A minibinder against a Nudix hydrolase domain, mutation by mutation

The surface covered by this binder was a patch of loops, helix and strand on a Nudix hydrolase domain-containing protein from Pseudomonadota, where acidic side chains lay among prolines, histidines and isoleucines. The 94-residue minibinder rested its first and third helices against it. All structures and outcomes described here were computed, and none came from an experiment.

Target sequence: MQRLSAYEAPSPKPRHAPDTSPDLTPGRRVHGDHDLNPDFPPNTPLRPAAVLVGLVDHGDHLTILLTRRTDHLEHHPGQVSFPGGHIEPEDRDAVAAALRETEEEIGLPASHIEIIGKLDTYVTRTGFEVSPIVAIISPPFDLIPDPHEVAEVFEVPLAFLMDSTNHQRHAREFAGTKRYFHAMGYQDHFIWGATAGMIMDLYRVLKGQQNLAP

Starting binder: MTPQNRVLLKRKEKKAARYKKLYERVKSEFKEKGMDTTEMEAIYDKYMGIYLKAKKKFQTAGTAEEAREQYGILSTALDELFEELIRFHIEVKQ

The predicted pose of the binder on its target:
Amino acid sequence: MQRLSAYEAPSPKPRHAPDTSPDLTPGRRVHGDHDLNPDFPPNTPLRPAAVLVGLVDHGDHLTILLTRRTDHLEHHPGQVSFPGGHIEPEDRDAVAAALRETEEEIGLPASHIEIIGKLDTYVTRTGFEVSPIVAIISPPFDLIPDPHEVAEVFEVPLAFLMDSTNHQRHAREFAGTKRYFHAMGYQDHFIWGATAGMIMDLYRVLKGQQNLAP
Amino acid sequence: MTPQNRVLLKRKEKKAARYKKLYERVKSEFKEKGMDTTEMEAIYDKYMGIYLKAKKKFQTAGTAEEAREQYGILSTALDELFEELIRFHIEVKQ
Repeated sequence: MQRLSAYEAPSPKPRHAPDTSPDLTPGRRVHGDHDLNPDFPPNTPLRPAAVLVGLVDHGDHLTILLTRRTDHLEHHPGQVSFPGGHIEPEDRDAVAAALRETEEEIGLPASHIEIIGKLDTYVTRTGFEVSPIVAIISPPFDLIPDPHEVAEVFEVPLAFLMDSTNHQRHAREFAGTKRYFHAMGYQDHFIWGATAGMIMDLYRVLKGQQNLAP
Repeated sequence: MTPQNRVLLKRKEKKAARYKKLYERVKSEFKEKGMDTTEMEAIYDKYMGIYLKAKKKFQTAGTAEEAREQYGILSTALDELFEELIRFHIEVKQ
């Protein structure tokens, strides 16, 4: 098994044909873990989810607000994710779900959050169809993380995440087969998998490479 | 209770109220379609019972460790309840 490492030597990003799994809607741009792993389609049926891609406005710079999950049943201690979760039937839309999950997980009220857009839908290996909601977060705020859900809340400079020299491509073996994923290491945090993938989607949008047509 | 535990519990109470509303809606839809609600009612009563019992113990916990334990129990009960409610929600929409 190849080891996960925050310092694995940089390699060129693999270029694979886009995954054409049956989960893709014609004419809709969909990204996912399958972009780097076309032979591994996501589990179906997909479960709708939303996350808050929160840009904290410190005046002279922006950061991205992230959580480190508590996961007492899995081997991924320190897994980093955006605030978010399932879109529930009572949610009006994905924005409402992202805002509700953010308040529930870290205690950040919607009054501090201005929605500015969304990234293309991201499909995870574990079968989630994620709506990444981009927002501006206005300090000052006091957080109360839910210790059942969240071990830590932290911020990473946007400039760091948008600097391609900090982007890594890693490989990990599952059942004898290599799988590739994006990763970024910041201080003692390892950002990888779907979270890193969505940060890569944000990077492409800000760089002006992503097609925004319907 | 500590001020932070009070805030945390209030957020869980809002979640529990939301799941009660979802349960009532899904149960009503089952009845409109002539579907049996017995299993759904038993599951709801089970998890809501666990939640309410753990909530009471959380509110009256004498130590931080007891409070953390009961908070985990009430939180897990709501998570499990949600997964079951979604299963029934999908079933009634077919």

Each round mutated the template, the best binder so far, and was judged against it.

Round 1 made R25D in binder helix 1, where Arg25 had formed a salt bridge with the target's Glu90. Computed binding went up sharply, and this variant became the template. Asp25 now sat near Glu90, pairing charges that would ordinarily repel, so the contacts did not explain the gain.

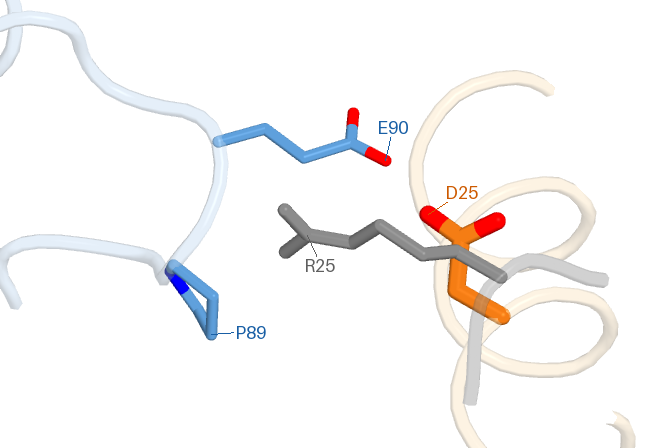
R25D beside target Pro89 and Glu90, with the old side chain in gray, the new one in orange and target residues in blue. In every panel, a dashed line is a polar contact in that particular model; the text follows the consensus of the predictions, so the two can differ.

Round 2 combined F82S and E83R in helix 3. Phe82 had rested against target His86 and Glu88, while Glu83 paired with target Arg47. Computed binding went down, and the pair was dropped. Ser82 only grazed Glu88, and Arg83 bridged to target Glu74 instead. Lost packing, the lost Arg47 pairing or both may have been responsible.

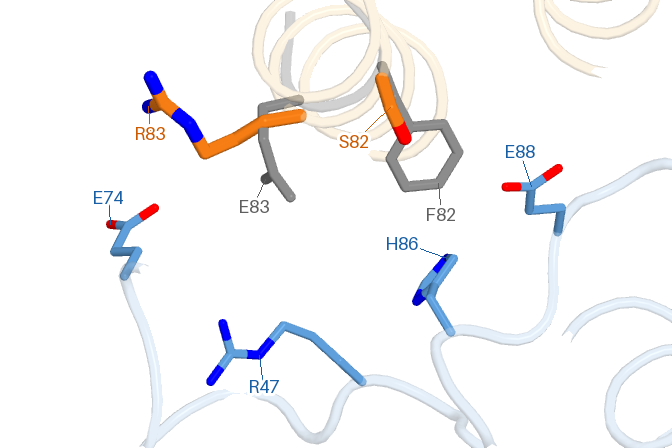
F82S and E83R with target Arg47, Glu74, His86 and Glu88.

In round 3, R68K changed a helix 3 arginine that had no lasting contact with the target. Computed binding held about level, leaving the template unchanged. Lys68 made no lasting contact either, which probably explained the indifference.

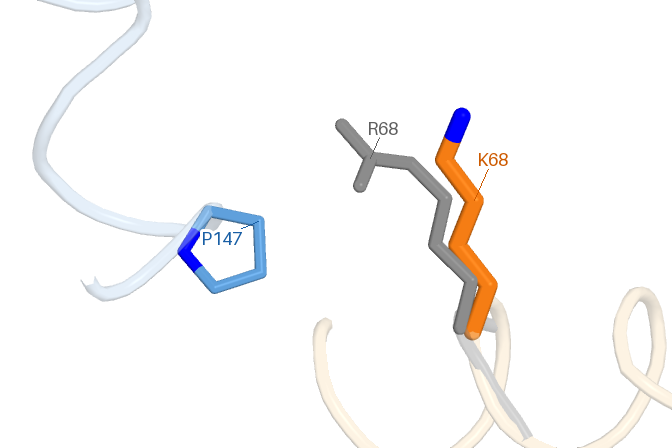
R68K with target Pro147.

Round 4 brought R11W and K12R to helix 1. Arg11 had hydrogen-bonded to the target backbone at Glu104 and Ile144, and Lys12 had paired with target Asp146. The mutations lowered computed binding and were set aside. Arg12 bridged to both Asp146 and target Glu149, but Trp11 merely leaned on target Glu103 and Glu104. The missing backbone bonds were the likelier cost, though neither mutation was tested alone.

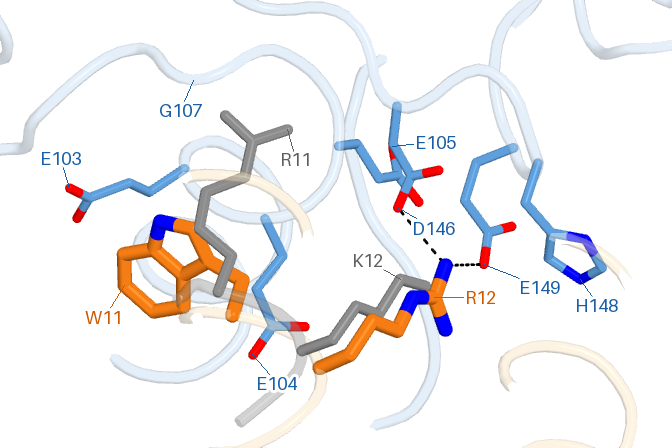
R11W and K12R with target Glu103, Glu104, Asp146 and Glu149.

Y19K and Y71H came in round 5. Tyr19 in helix 1 had hydrogen-bonded to target Glu88, while Tyr71 in helix 3 bonded to target Asp146 and lay along Pro147 and His148. There was little movement in computed binding, and the template stood. Lys19 made a salt bridge with Glu88, and His71 touched only Pro147. Binder Lys15 and Arg18 lost their bridges to target Glu104, but new contacts, including one from Arg18 to target Asp91, may have compensated.

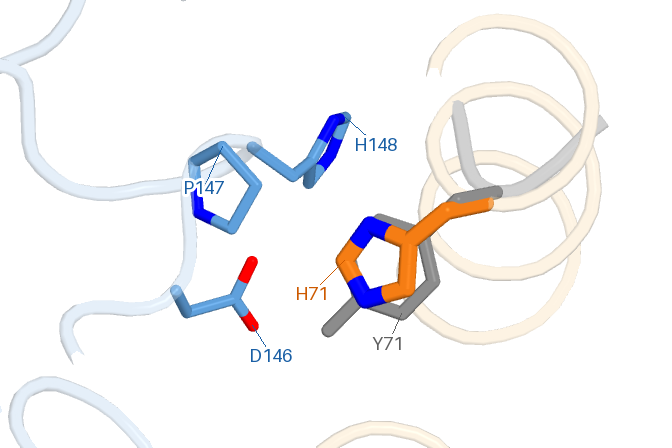
Y71H with target Asp146, Pro147 and His148.

Round 6 placed two valines in helix 1, R11V and K21V. Arg11 had reached the target backbone, and Lys21 had lain against target Glu90. Computed binding fell steeply, so neither was kept. Val11 touched target Glu104, and Val21 scarcely met Glu90. A valine side chain cannot donate hydrogen bonds, a plausible problem at position 11, although K21V may have contributed.

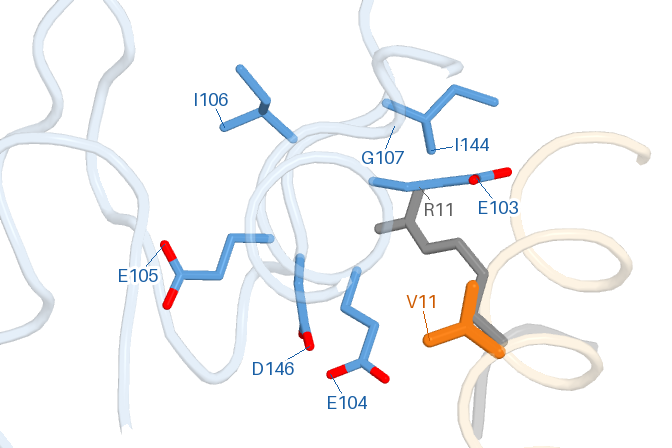
R11V with target Glu104, Ile144 and their neighbors.

In round 7, G72Q added a side chain to helix 3 where glycine had just brushed target His148. Computed binding stayed about the same, and glycine remained. Gln72 packed against the target's His72 and hydrogen-bonded to it. The bond perhaps only repaid the cost of ordering a flexible side chain and displacing water.

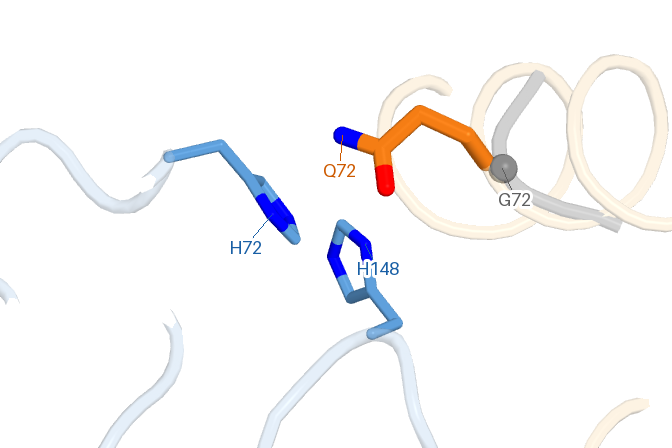
G72Q with target His72 and His148.

Round 8 tested F82H, exchanging the ring that lay on target His86 and Glu88. With computed binding essentially unchanged, the template was retained. His82 kept both contacts and added a hydrogen bond to Glu88, while binder Tyr19 lost its own bond to that residue. One donor appeared to replace another.

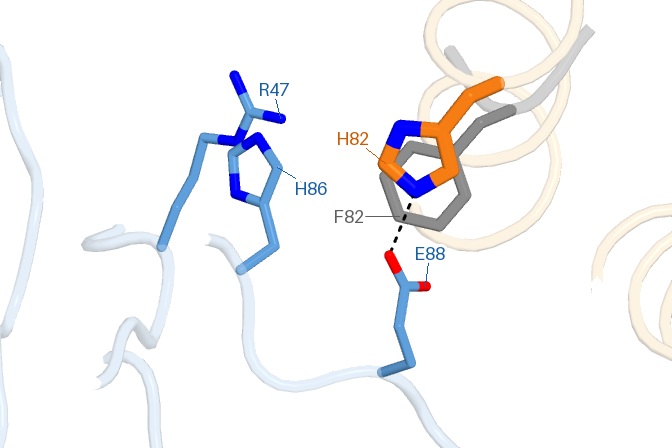
F82H with target Arg47, His86 and Glu88.

T76Y, in round 9, replaced a helix 3 threonine at the fringe of target His148. It made no appreciable difference to computed binding and was not adopted. Tyr76 also only skimmed His148, suggesting that the extra bulk found nothing to fill.

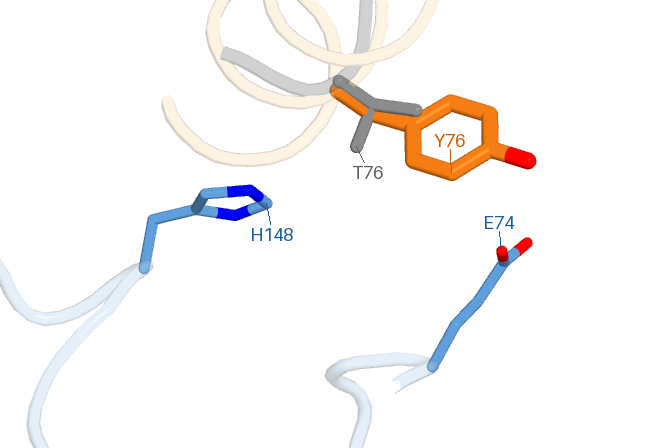
T76Y with target Glu74 and His148.

Round 10 joined R18H to Y71I. Arg18 had bridged from helix 1 to target Glu88 and Glu104, and Tyr71 had covered the target loop from Asp146 to His148. A large drop in computed binding ruled the pair out. The binder could not be placed reliably, so its new contacts were unknown. Histidine is shorter than arginine and usually neutral, and isoleucine lacks tyrosine's hydroxyl, so either mutation could have removed an anchor.

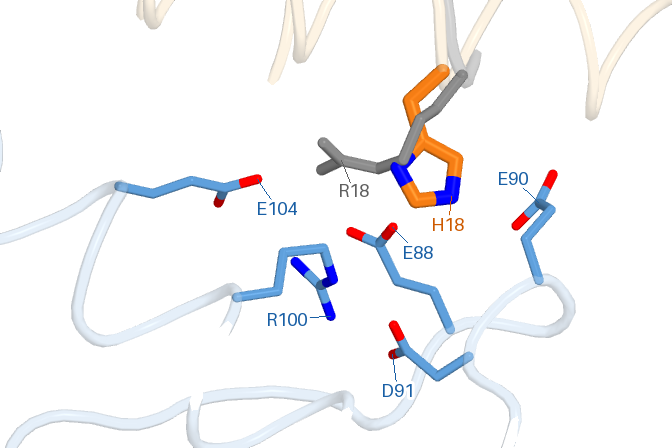
R18H with target Glu88, Arg100 and Glu104.

Round 11 made K15T and F82L. Lys15 in helix 1 had formed a salt bridge with target Glu104, and Phe82 had covered target His86 and Glu88. Computed binding went far down, and both were discarded. Thr15 hardly reached Glu104, Leu82 touched only Glu88, and binder Glu83 lost its pairing with target Arg47. The broken salt bridges were a likely cause, but this round could not separate the mutations.

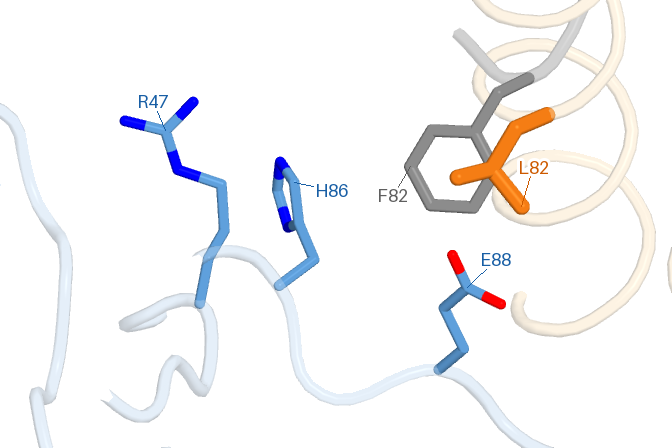
F82L with target Arg47, His86 and Glu88.

Round 12 changed the same partner of target Glu104 on its own, with K15N. Computed binding again dropped heavily, and lysine stayed. Asn15 made only glancing contact with Glu104, and binder Tyr19 lost its hydrogen bond to target Glu88. This suggested that position 15 needed length and positive charge, both of which threonine had also lacked.

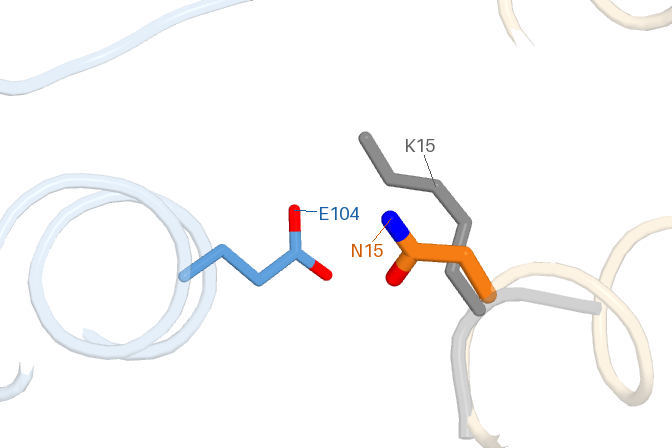
K15N with target Glu104.

In round 13, R11S shortened the arginine that bonded to the backbone of target Glu104 and Ile144. Computed binding declined, and the template kept Arg11. Ser11 was almost out of reach of Glu104 and made neither bond. Together with the tryptophan and valine variants, this pointed to a need for arginine's long reach and multiple hydrogen-bond donors.

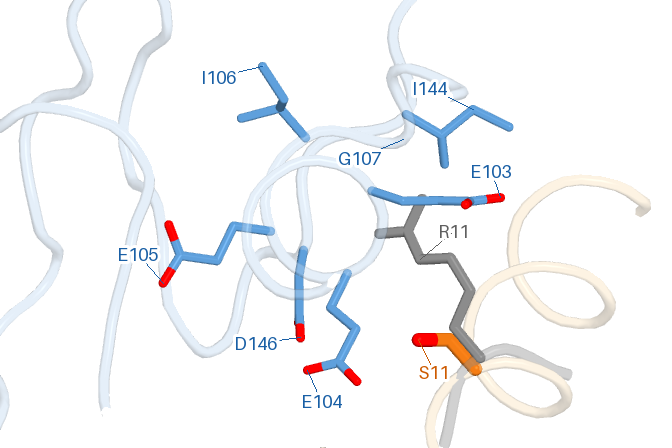
R11S with target Glu104, Ile144 and nearby residues.

Round 14 introduced L22R in helix 1, where leucine had sat against target Pro89. The mutation sent computed binding sharply down and was rejected. Arg22 still touched Pro89 and gained salt bridges with target Glu88 and Glu90, so its own contacts did not account for the loss. It may have disturbed its binder neighbors, since Tyr19 lost its bond to Glu88 and Arg18 shifted its packing from target Arg100 to Glu90.

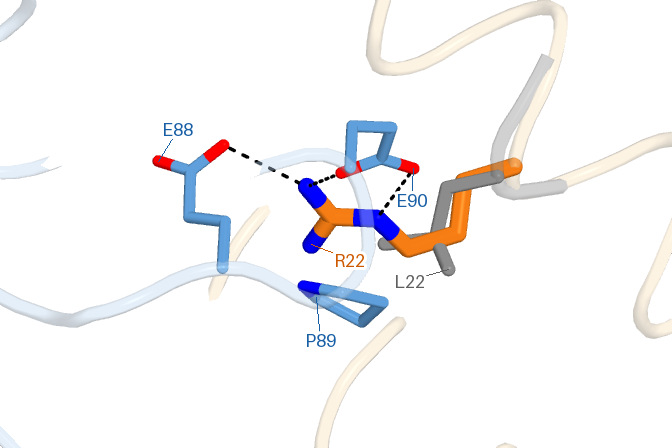
L22R with target Glu88, Pro89 and Glu90.

K12Y and Y19S, in round 15, altered the lysine paired with target Asp146 and the tyrosine bonded to target Glu88. Computed binding was much lower, and neither was carried forward. Tyr12 met Asp146 through packing and a hydrogen bond, while Ser19 had no persistent target contact. Giving up the charge pair, the reach to Glu88 or both probably outweighed a new bond from binder Ser75 to target His148.

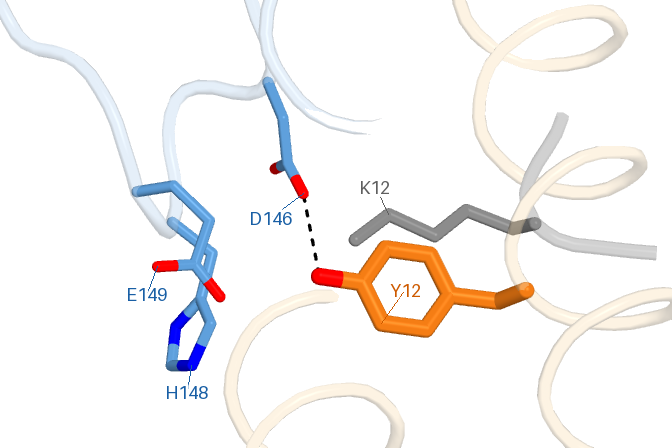
K12Y with target Asp146, His148 and Glu149.

Round 16 tried F82M at the phenylalanine lying against target His86 and Glu88. Computed binding hardly shifted, so the template did not change. Met82 touched Glu88 but not His86, and binder Leu22 gained contact with target Glu90. An aromatic ring therefore seemed dispensable here.

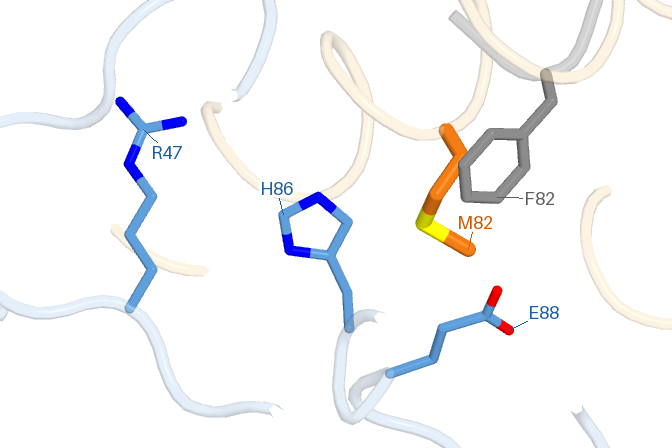
F82M with target Arg47, His86 and Glu88.

Round 17 put two tyrosines in helix 3, F82Y and I86Y. Phe82 had contacted target His86 and Glu88, and binder Ile86 had touched target Pro89. Computed binding went up, and both mutations joined R25D in the template. Tyr82 spanned His86, Glu88 and Pro89, while Tyr86 lay against target Arg47. New hydrogen bonds linked binder Glu83 to target His86 and the backbone of binder Leu22 to target Glu90. Broader packing plausibly helped, though neither tyrosine could be credited alone.

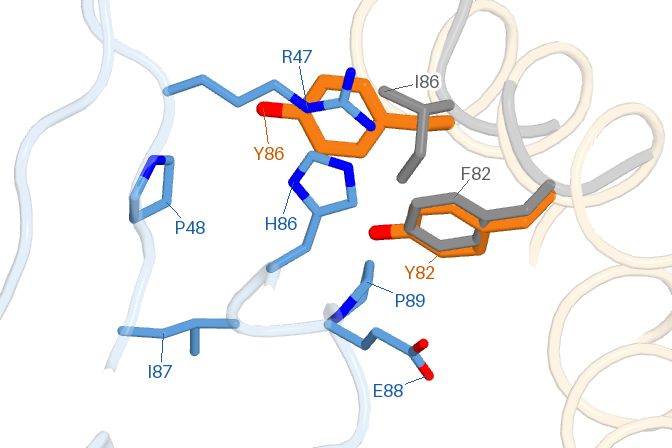
F82Y and I86Y with target Arg47, His86, Glu88 and Pro89.

In round 18, K15R replaced the lysine that bridged to target Glu104. Computed binding was comparable to that of the new template, which kept its lysine. Arg15 preserved the bridge and added another to target Glu149, while binder Leu22 lost its backbone bond to target Glu90. Either long, positive side chain apparently sufficed.

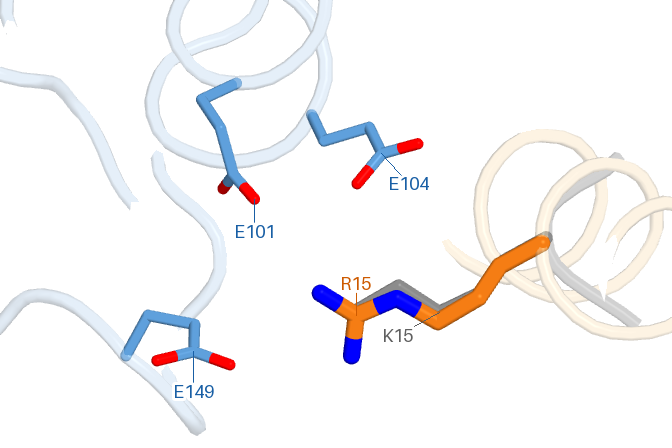
K15R with target Glu101, Glu104 and Glu149.

The best design overall was the round 17 variant, carrying R25D, F82Y and I86Y. Its computed binding was far above that of the starting binder, and its interface was predicted with confidence.

Final binder: MTPQNRVLLKRKEKKAARYKKLYEDVKSEFKEKGMDTTEMEAIYDKYMGIYLKAKKKFQTAGTAEEAREQYGILSTALDELYEELYRFHIEVKQ

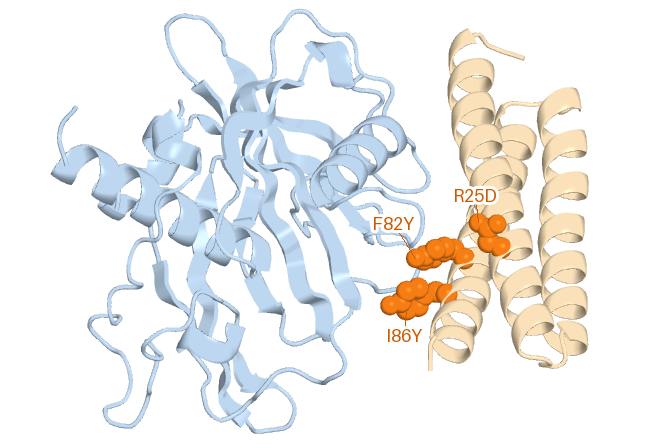
The final complex, with the target in pale blue, the binder in pale orange and the side chains from R25D, F82Y and I86Y as orange spheres.

On helix 1, the predictions favored long, positive side chains at particular sites: arginine at 11 for the target backbone at Glu104 and Ile144, and lysine or arginine at 15 for the Glu104 carboxylate. Binder Lys12, Arg18 and Tyr19 also met acidic target residues, and Tyr71 on helix 3 covered the target's Asp146 loop, but evidence for these four came only from paired mutations. Leucine was preferred to arginine at 22, against target Pro89, and aspartate to arginine at 25, for reasons the contacts left unclear.

On helix 3, the predictions favored tyrosines together at 82 and 86, over target His86, Glu88, Pro89 and Arg47, with binder Glu83 retained beside Arg47. The mutations tried at binder positions 68, 72 and 76 offered little. The changes to avoid were neutral replacements at 11 or 15, serine at 82 combined with charge reversal at 83, and positive charge at 22, where even added salt bridges to this acidic surface came with much weaker predicted binding.